Side-chain changes in a nanobody against glutathione peroxidase

This site on an alphaproteobacterial glutathione peroxidase mixes aromatic side chains with polar loop backbone and charged groups. A binder must cover the rings while compensating for the hydrogen bonds to water that their polar neighbours give up.

Target sequence: MRQKHISRRIWLNGLIAIGIAQIIIGRAAMAGDQATGDAYQFEFAALDGGKLPLSAWRGHPILVVNTASFCGYTPQYRDLEALWKQYRDRGVIVLGVPSNDFGQQEPGSATEIKQFCETNYDVDFPLTEKYRVVGADAHPFYRWAAGVLGEGGAPRWNFHKYLIGANGQLAGTWPSGVRPTDKAITGEIDTALAGK

Starting nanobody (VHH): QWQLVESGGGLVQAGGSLRLSCTASGFTISTYAMAWYRQTAGNEREWVAFISFKGVTFYAKSVKGRFTISRDNAKNTVYLQMNSLKPEDTAVYYCATAVVVGDDGDEIHWGQGTPVTVSS

Structure prediction before any mutation:
Amino acid sequence: MRQKHISRRIWLNGLIAIGIAQIIIGRAAMAGDQATGDAYQFEFAALDGGKLPLSAWRGHPILVVNTASFCGYTPQYRDLEALWKQYRDRGVIVLGVPSNDFGQQEPGSATEIKQFCETNYDVDFPLTEKYRVVGADAHPFYRWAAGVLGEGGAPRWNFHKYLIGANGQLAGTWPSGVRPTDKAITGEIDTALAGK
Amino acid sequence: QWQLVESGGGLVQAGGSLRLSCTASGFTISTYAMAWYRQTAGNEREWVAFISFKGVTFYAKSVKGRFTISRDNAKNTVYLQMNSLKPEDTAVYYCATAVVVGDDGDEIHWGQGTPVTVSS
């Protein structure tokens, strides 16, 4: 089945054009509400223990994807692993962020999630501990990304994708239905690599 | 066309055992994760157990050690073996699988349910 996706650039450009007057009023009055800095200010706890500061990957594009074990999109782990193997030697990082926020579809412990990913999909890209990814209690990275993108920028379901460019800035966003190996995503990854 | 049909529910005394079955038709379960949920009167359905297509299992804390989920792909069937049953296990039990329904979500495909009553 062919899925039609409006690219993030089209939506962002349309939102900017439509909301210029509202942005001017809101941004001027609430200068401190804008998301600030780059992605390198954030750190996750690793699923296996230890820390995953995004600054450890400074200069490298990072594809960040919130994941779940019991979801119709869960077979995308296979696509993420393929993308990881294709791009890791060229300096692209794939980072999976397990979350129970959508449909209660990630109920397992860190040990169970690790076993699931390894057994079913041979995952060897980095995984974080389980986090909230929407709302006030979301991990600061997710609050930052939603703030940069504005309304509609937070993940709406499992397997939402954000691309962080080599400069640490948000370079792309795609909903669950866009596979990690889709040309919309790999094209932006290739662009981010070329700009290193 | 996709159907999940649960069976094996009934009345059992506390401490007893039941084995629930869920047979799929219209699709094969071999590449799908399968789950059991349960629902008590007046409450939302709660997750009970999950089994991945390669057999990795997860359990809700309230049933861990007492319930075992398993699959038999040749029979297109998922099982829930329930041991050491307690009155709080009384519920309608549903078999489920997750199905993609567009760009920003999935849908849980449910069976019709099988009631389990555990008397004290």
């Amino acid at each position: 089945m062919r899925q039609k996706h409006i690219s993030r650039r089209i939506w962002l450009n349309g939102l900017i054009a439509i909301g210029i007057a509202q942005i001017i009023i809101g941004r001027a009055a609430m200068a401190g509400d804008q998301a600030t800095g780059d992605a390198y200010q954030f750190e996750f706890a690793a699923l296996d223990g230890g820390k995953l500061p995004l600054s450890a990957w400074r200069g490298h594009p990072i594809l960040v994807v919130n994941t779940a074990s019991f979801c119709g999109y869960t077979p995308q782990y296979r696509d993420l692993e393929a993308l990881w193997k294709q791009y890791r030697d060229r300096g692209v990082i794939v980072l999976g962020v397990p979350s129970n926020d959508f449909g209660q579809q990630e109920p397992g412990s860190a040990t169970e999630i690790k076993q699931f990913c390894e057994t079913n999909y041979d995952v060897d890209f980095p995984l974080t501990e389980k986090y909230r990814v929407v709302g006030a209690d979301a991990h600061p990275f997710y609050r930052w990304a939603a703030g940069v993108l504005g309304e509609g920028g937070a993940p709406r379901w499992n397997f939402h994708k954000y691309l962080i460019g080599a400069n640490g800035q948000l370079a792309g966003t795609w909903p669950s239905g866009v596979r990690p190996t889709d040309k919309a995503i790999t094209g932006e990854i290739d662009t981010a690599l070329a700009g290193k | 066309q996709w159907q999940l049909v649960e069976s094996g529910g009934g009345l059992v005394q506390a401490g007893g055992s039941l084995r629930l079955s869920c047979t799929a038709s219209g699709f094969t379960i071999s590449t799908y994760a399968m789950a059991w949920y349960r629902q008590t009167a007046g409450n939302e359905r709660e997750w009970v157990a999950f089994i991945s297509f390669k057999g990795v299992t997860f359990y809700a804390k309230s049933v861990k050690g007492r319930f075992t989920i398993s699959r038999d792909n040749a029979k297109n069937t998922v099982y829930l073996q329930m041991n050491s049953l307690k009155p709080e296990d009384t519920a309608v039990y549903y078999c489920a699988t997750a199905v993609v329904v567009g760009d920003d979500g999935d849908e849980i495909h449910w069976g019709q349910g099988t009631p389990v009553t555990v008397s004290s």

Numbering is sequential along each chain and follows no antibody scheme. Initially, binder Ala33, Ala35, Tyr37, Phe50 and Ile108 surround target Phe70. CDR2 lies along the target helix bearing Phe116 and Asn120, while CDR3 reaches target Tyr73, Arg156 and Trp157. All structures and outcomes here are computed and await experimental testing. Each trial modifies the best design so far, called the incumbent.

Trial 1. The binder with D104E is predicted to be comparable to the incumbent. In CDR3, Asp104 forms a salt bridge with target Arg156. The longer glutamate still touches Arg156 and reaches target Pro175, but loses the bridge. These effects may cancel, and Asp104 stays.

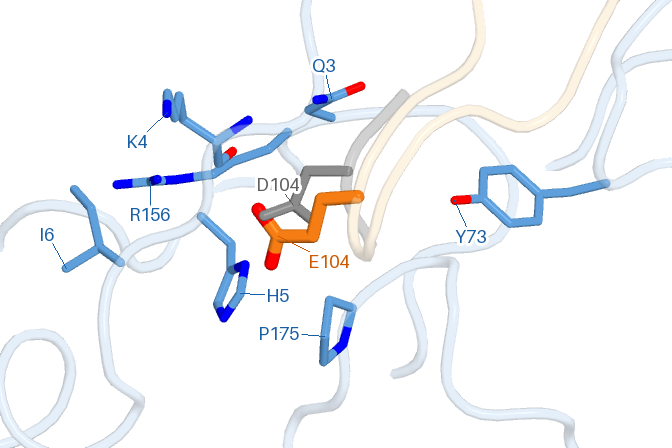
D104E, with the old side chain in gray, the new in orange, and target residues including Tyr73, Arg156 and Pro175 in blue. Dashes in these pictures mark polar contacts in a single prediction; only those that persist from model to model count as bonds in the text.

Trial 2. According to the structural model, G105E with D106L greatly decreases binding. In CDR3, the Gly105 backbone hydrogen-bonds to target Tyr73, while Asp106 bonds to target Gln105, Trp157 and the Gly72 backbone. The variant cannot be placed reliably, so its contacts are unknown. Leucine cannot reproduce the aspartate's side-chain bonds, a plausible cause, but neither change is isolated. Both are dropped.

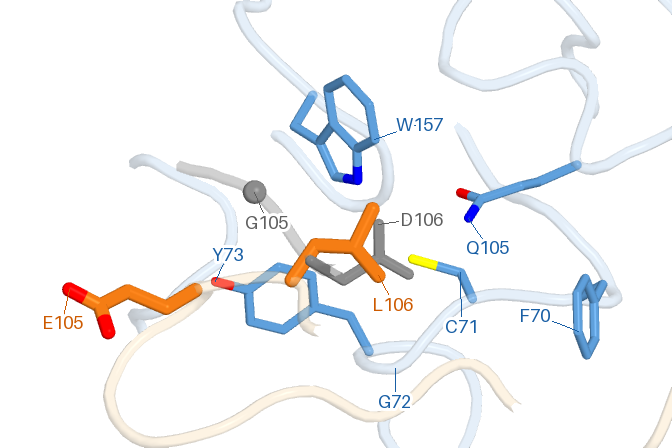
G105E and D106L laid onto the earlier design's pose, near target Gly72, Tyr73, Gln105 and Trp157.

Trial 3. Were the binder to take on G105Y, the expected result would be essentially no change in binding. Tyrosine lies against target Trp157 but gives up glycine's backbone bond to target Tyr73. Nearby, binder Asp106 gains packing and Asp103 loses its bond to target Ser176. The exchange appears even, and the incumbent stands.

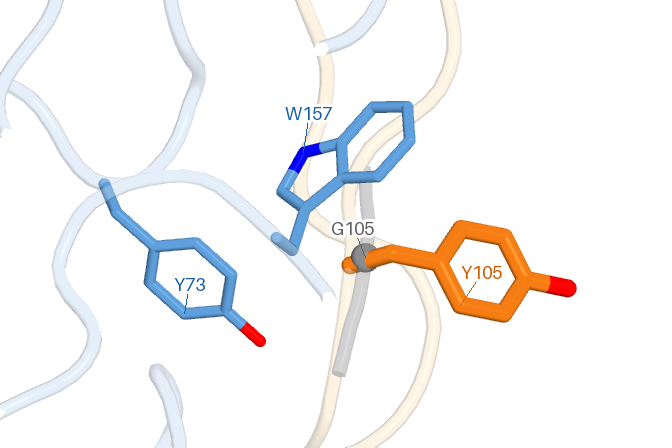
G105Y beside target Tyr73 and Trp157.

Trial 4. The modelled interaction of the G105R variant gains strength over that of the incumbent. Arginine keeps the backbone bond to target Tyr73 and also rests on target Trp157. Its long, cationic side chain suits an indole ring, and adding this contact without sacrificing the bond may explain the gain. G105R is carried forward.

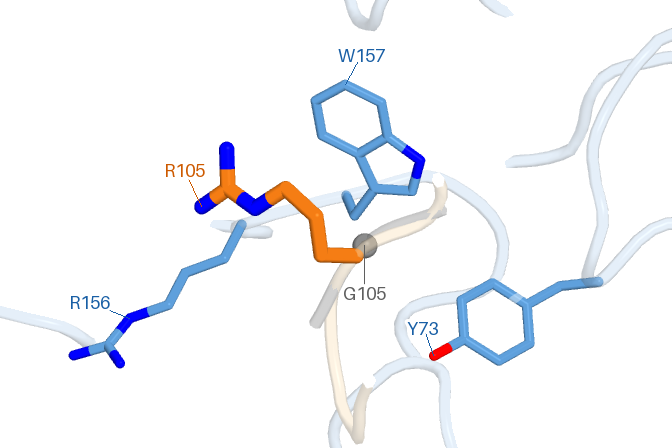
G105R with target Tyr73, Arg156 and Trp157.

Trial 5. Of the incumbent and the D103P variant, neither is predicted to be the better binder. In CDR3, Asp103 bonds backbone to backbone with target Ser176 and Gly177. Proline keeps the Gly177 bond and trades Ser176 for target Tyr73, while binder Arg105 loses its own bond to Tyr73. The position seems to work mainly through its backbone. Asp103 remains.

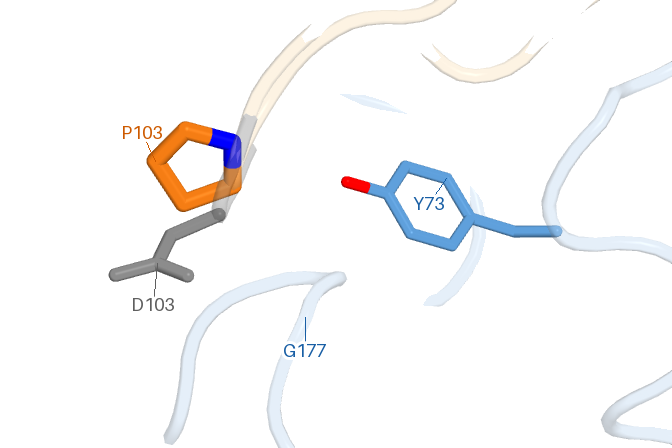
D103P with target Tyr73 and Gly177.

Trial 6. The sequence containing A35Y is computed to bind far more loosely. Ala35, in CDR1, lines the pocket for target Phe70. Tyrosine also touches Phe70 and adds a bond to its backbone, but binder Ala33 and Tyr37 lose contact with that residue as Trp47 and Phe58 gain it. The bulky ring probably distorts the pocket, and the change is discarded.

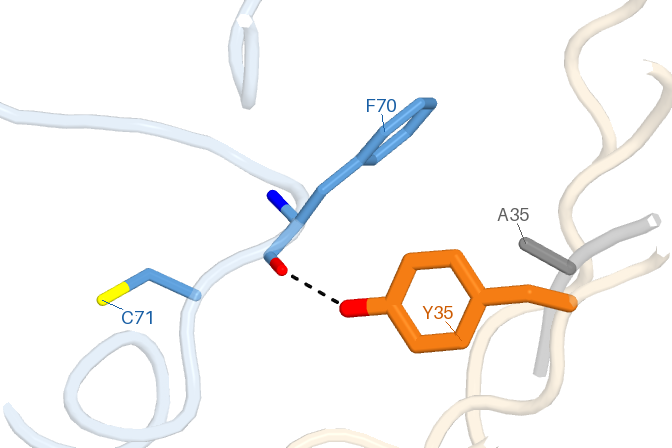
A35Y next to target Phe70 and Cys71.

Trial 7. The binder with F58Y and A98P is a stronger predicted hit than the incumbent. In CDR2, Tyr58 preserves phenylalanine's packing against target Ser69, Gly108, Glu112 and Phe116, and adds hydrogen bonds to Ser69 and the Glu112 backbone. In CDR3, Pro98 extends alanine's contact with target Phe70 and Cys71 to Gly72. The hydroxyl, the snugger and stiffer proline, or both could be responsible. Both changes are kept.

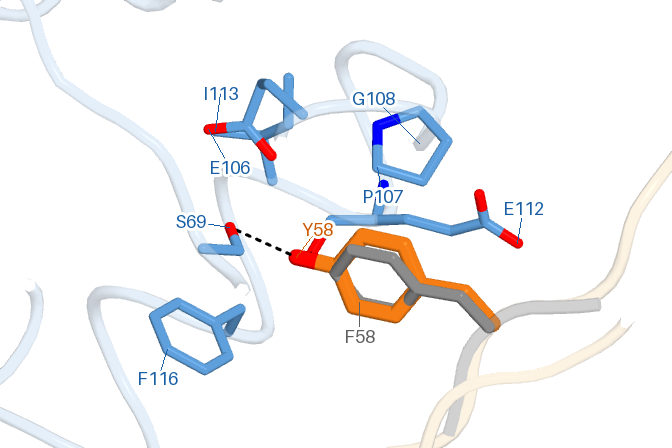
F58Y among target Ser69, Gly108, Glu112 and Phe116.

Trial 8. According to the model, D103P on this incumbent leaves binding about the same. Proline retains aspartate's backbone bond to target Gly177 and adds one to target Tyr73, while binder Asp104 gains a bond to the target Ser176 backbone. The contacts do not explain why these additions bring no benefit. The change is not adopted.

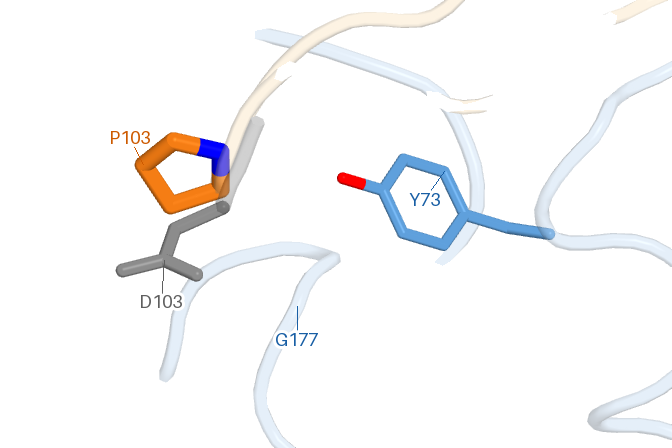
D103P alongside target Tyr73 and Gly177.

Trial 9. Were the binder to take on F50L and V100M, the predicted result would be a large loss of binding. Phe50, in CDR2, spans target Ser69, Phe70 and Phe116, whereas leucine reaches only Phe70. In CDR3, methionine touches target Gly72 and Tyr73 just as valine does. Losing the aromatic link between the target rings is the likelier cause, although methionine may contribute. Neither is kept.

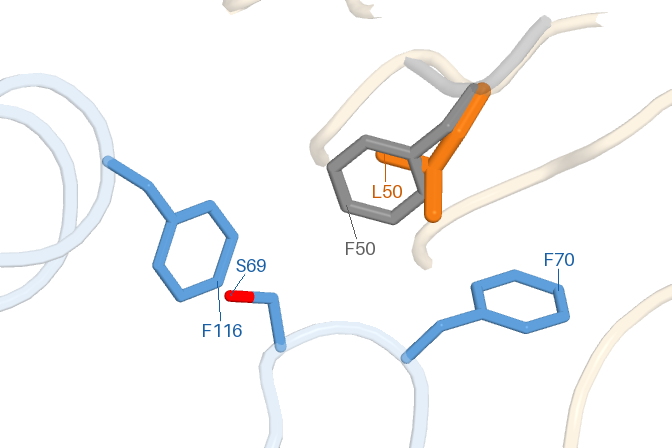
F50L with target Ser69, Phe70 and Phe116.

Trial 10. With Y58F and R105Y, the modelled interaction loses strength against the incumbent. Binder Phe58 retains the ring packing but forfeits the bonds to target Ser69 and the Glu112 backbone. Binder Tyr105, like arginine, contacts target Trp157 and here bonds to Tyr73. This points to the missing hydroxyl, though the loss of arginine's charge could also matter. The incumbent is retained.

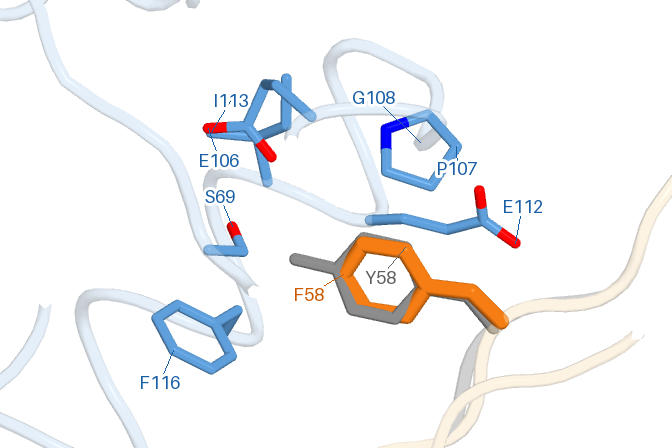
Y58F near target Ser69, Gly108, Glu112 and Phe116.

Trial 11. Between the incumbent and the variant with K54Y and D106F, the better predicted binder is the incumbent, by far. Lys54, in CDR2, contacts target Thr119 and Asn120, and binder Asp106 hydrogen-bonds to target Gly72, Gln105 and Trp157. No dependable arrangement emerges for the variant, which is set aside. As in trial 2, a hydrophobic residue replaces Asp106, suggesting that its polar network matters, although each trial includes another change.

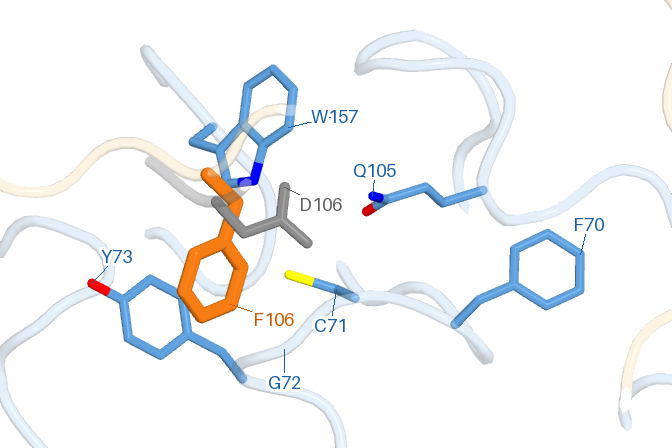
D106F with target Cys71, Gly72, Gln105 and Trp157.

Trial 12. The sequence containing A33N and G102S is predicted to bind more tightly. In CDR1, Asn33 maintains alanine's contact with target Phe70 and adds a hydrogen bond to the target Ser69 backbone. In CDR3, Ser102 makes the same backbone bond to target Tyr73 as glycine. A small amide satisfying loop backbone is a plausible benefit, but serine might also steady CDR3. Both are carried forward.

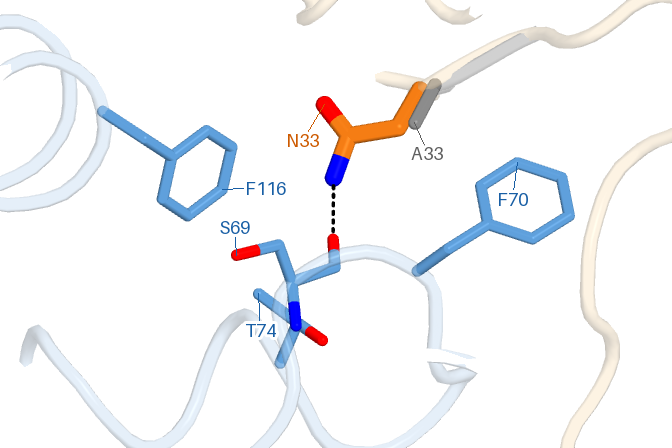
A33N beside target Ser69, Phe70, Thr74 and Phe116.

Trial 13. The binder with S102E is computed to be a hit comparable to the incumbent. Glutamate loses serine's backbone bond to target Tyr73 and finds no lasting partner. Binder Asp103 also loses its backbone bonds, but Asp104 picks up target Pro175 and Gly177. This stretch of CDR3 seems able to compensate by rearranging. Ser102 stays.

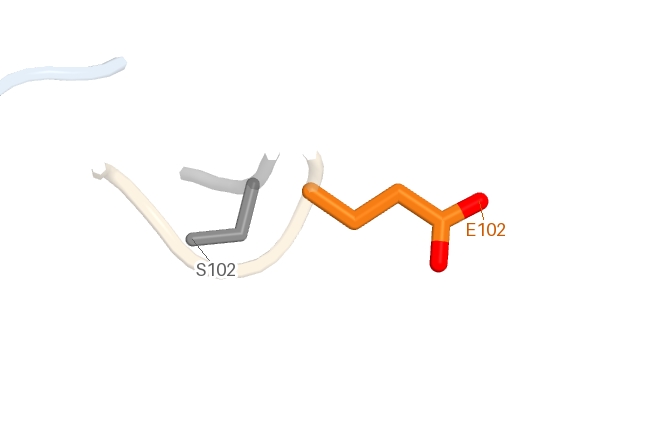
S102E, with no target residue near enough to be drawn.

Trial 14. According to the model, N33Y with V56G sharply decreases binding. Binder Tyr33 gives up the bond to target Ser69, reaching beyond Phe70 to Thr74, Phe116 and Tyr121 and bonding to the last. In CDR2, glycine abandons valine's packing against target Gln115, Phe116 and Thr119, and binder residues 52 to 54 shed some packing despite new hydrogen bonds nearby. Crowding at 33, a gap at 56, or both may unsettle the grip on the helix. Both changes are rejected.

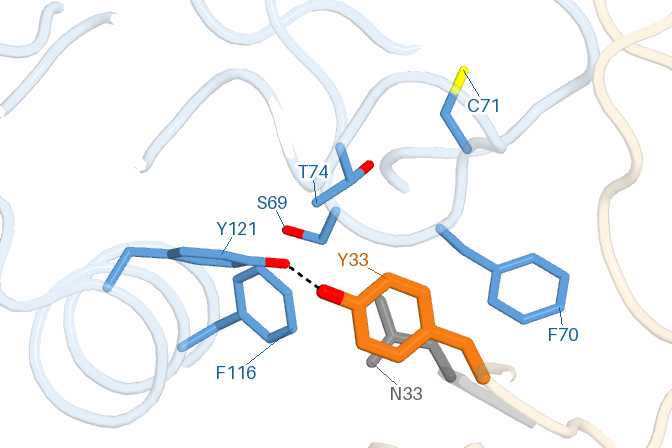
N33Y among target Ser69, Phe70, Thr74, Phe116 and Tyr121.

Trial 15. Were the binder to take on Y58R, a loss of binding would be expected. Arginine keeps tyrosine's bonds to target Ser69 and Glu112 and adds a salt bridge to target Glu106, but no longer covers Gly108. Binder Phe50 and Lys54 also lose some packing. An ion pair apparently cannot make up for the fit of a flat ring, and Tyr58 remains.

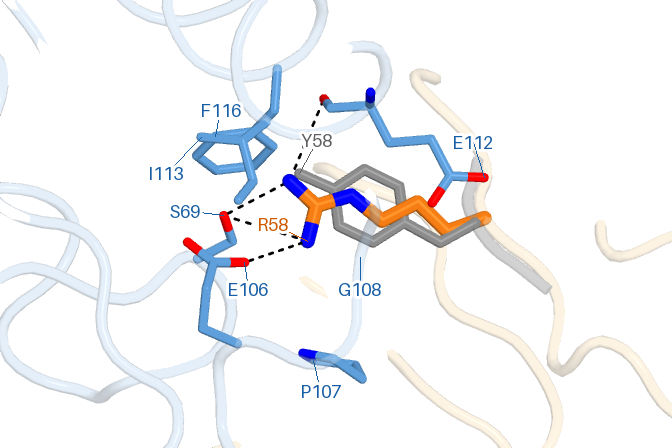
Y58R with target Ser69, Glu106, Gly108, Glu112 and Phe116.

The best design overall carries A33N, F58Y, A98P, G102S and G105R. It is predicted to bind far better than the starting nanobody, with a confidently modelled interface.

Final sequence: QWQLVESGGGLVQAGGSLRLSCTASGFTISTYNMAWYRQTAGNEREWVAFISFKGVTYYAKSVKGRFTISRDNAKNTVYLQMNSLKPEDTAVYYCATPVVVSDDRDEIHWGQGTPVTVSS

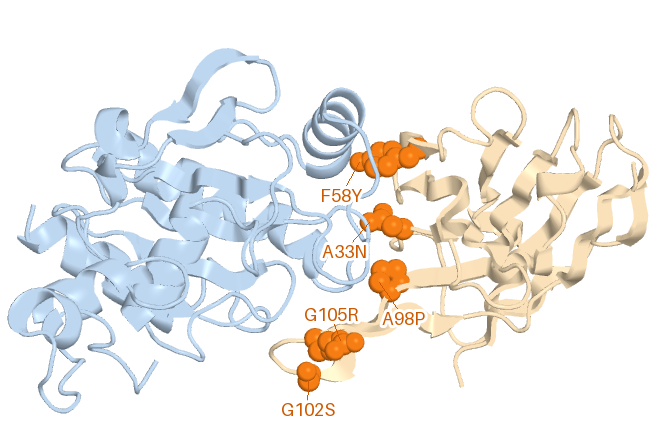
The final complex, with the target in pale blue, the binder in pale orange and side chains differing from the start as orange spheres.

The predictions favor a close-fitting pocket for target Phe70, lined by a small binder Ala35 together with Tyr37, Phe50, Pro98 and Ile108, with Asn33 bonding to the adjacent backbone. Along the target's Phe116 helix, they favor an aromatic ring at binder position 50, a compact hydrophobic side chain at 56, and tyrosine at 58 for both ring and hydroxyl. Near target Trp157, they favor binder Arg105 and a short hydrogen-bonding carboxylate at 106. Only Arg105 shows a gain in isolation, since the other adopted changes arrive in pairs.

Binder positions 102 to 104 tolerate the substitutions tried. The predictions argue against bulk at 35 and arginine at 58 and, on the less direct evidence of paired changes, against hydrophobic residues at 106 or smaller side chains at 50 and 56. New polar contacts appear most useful when they leave the existing packing intact.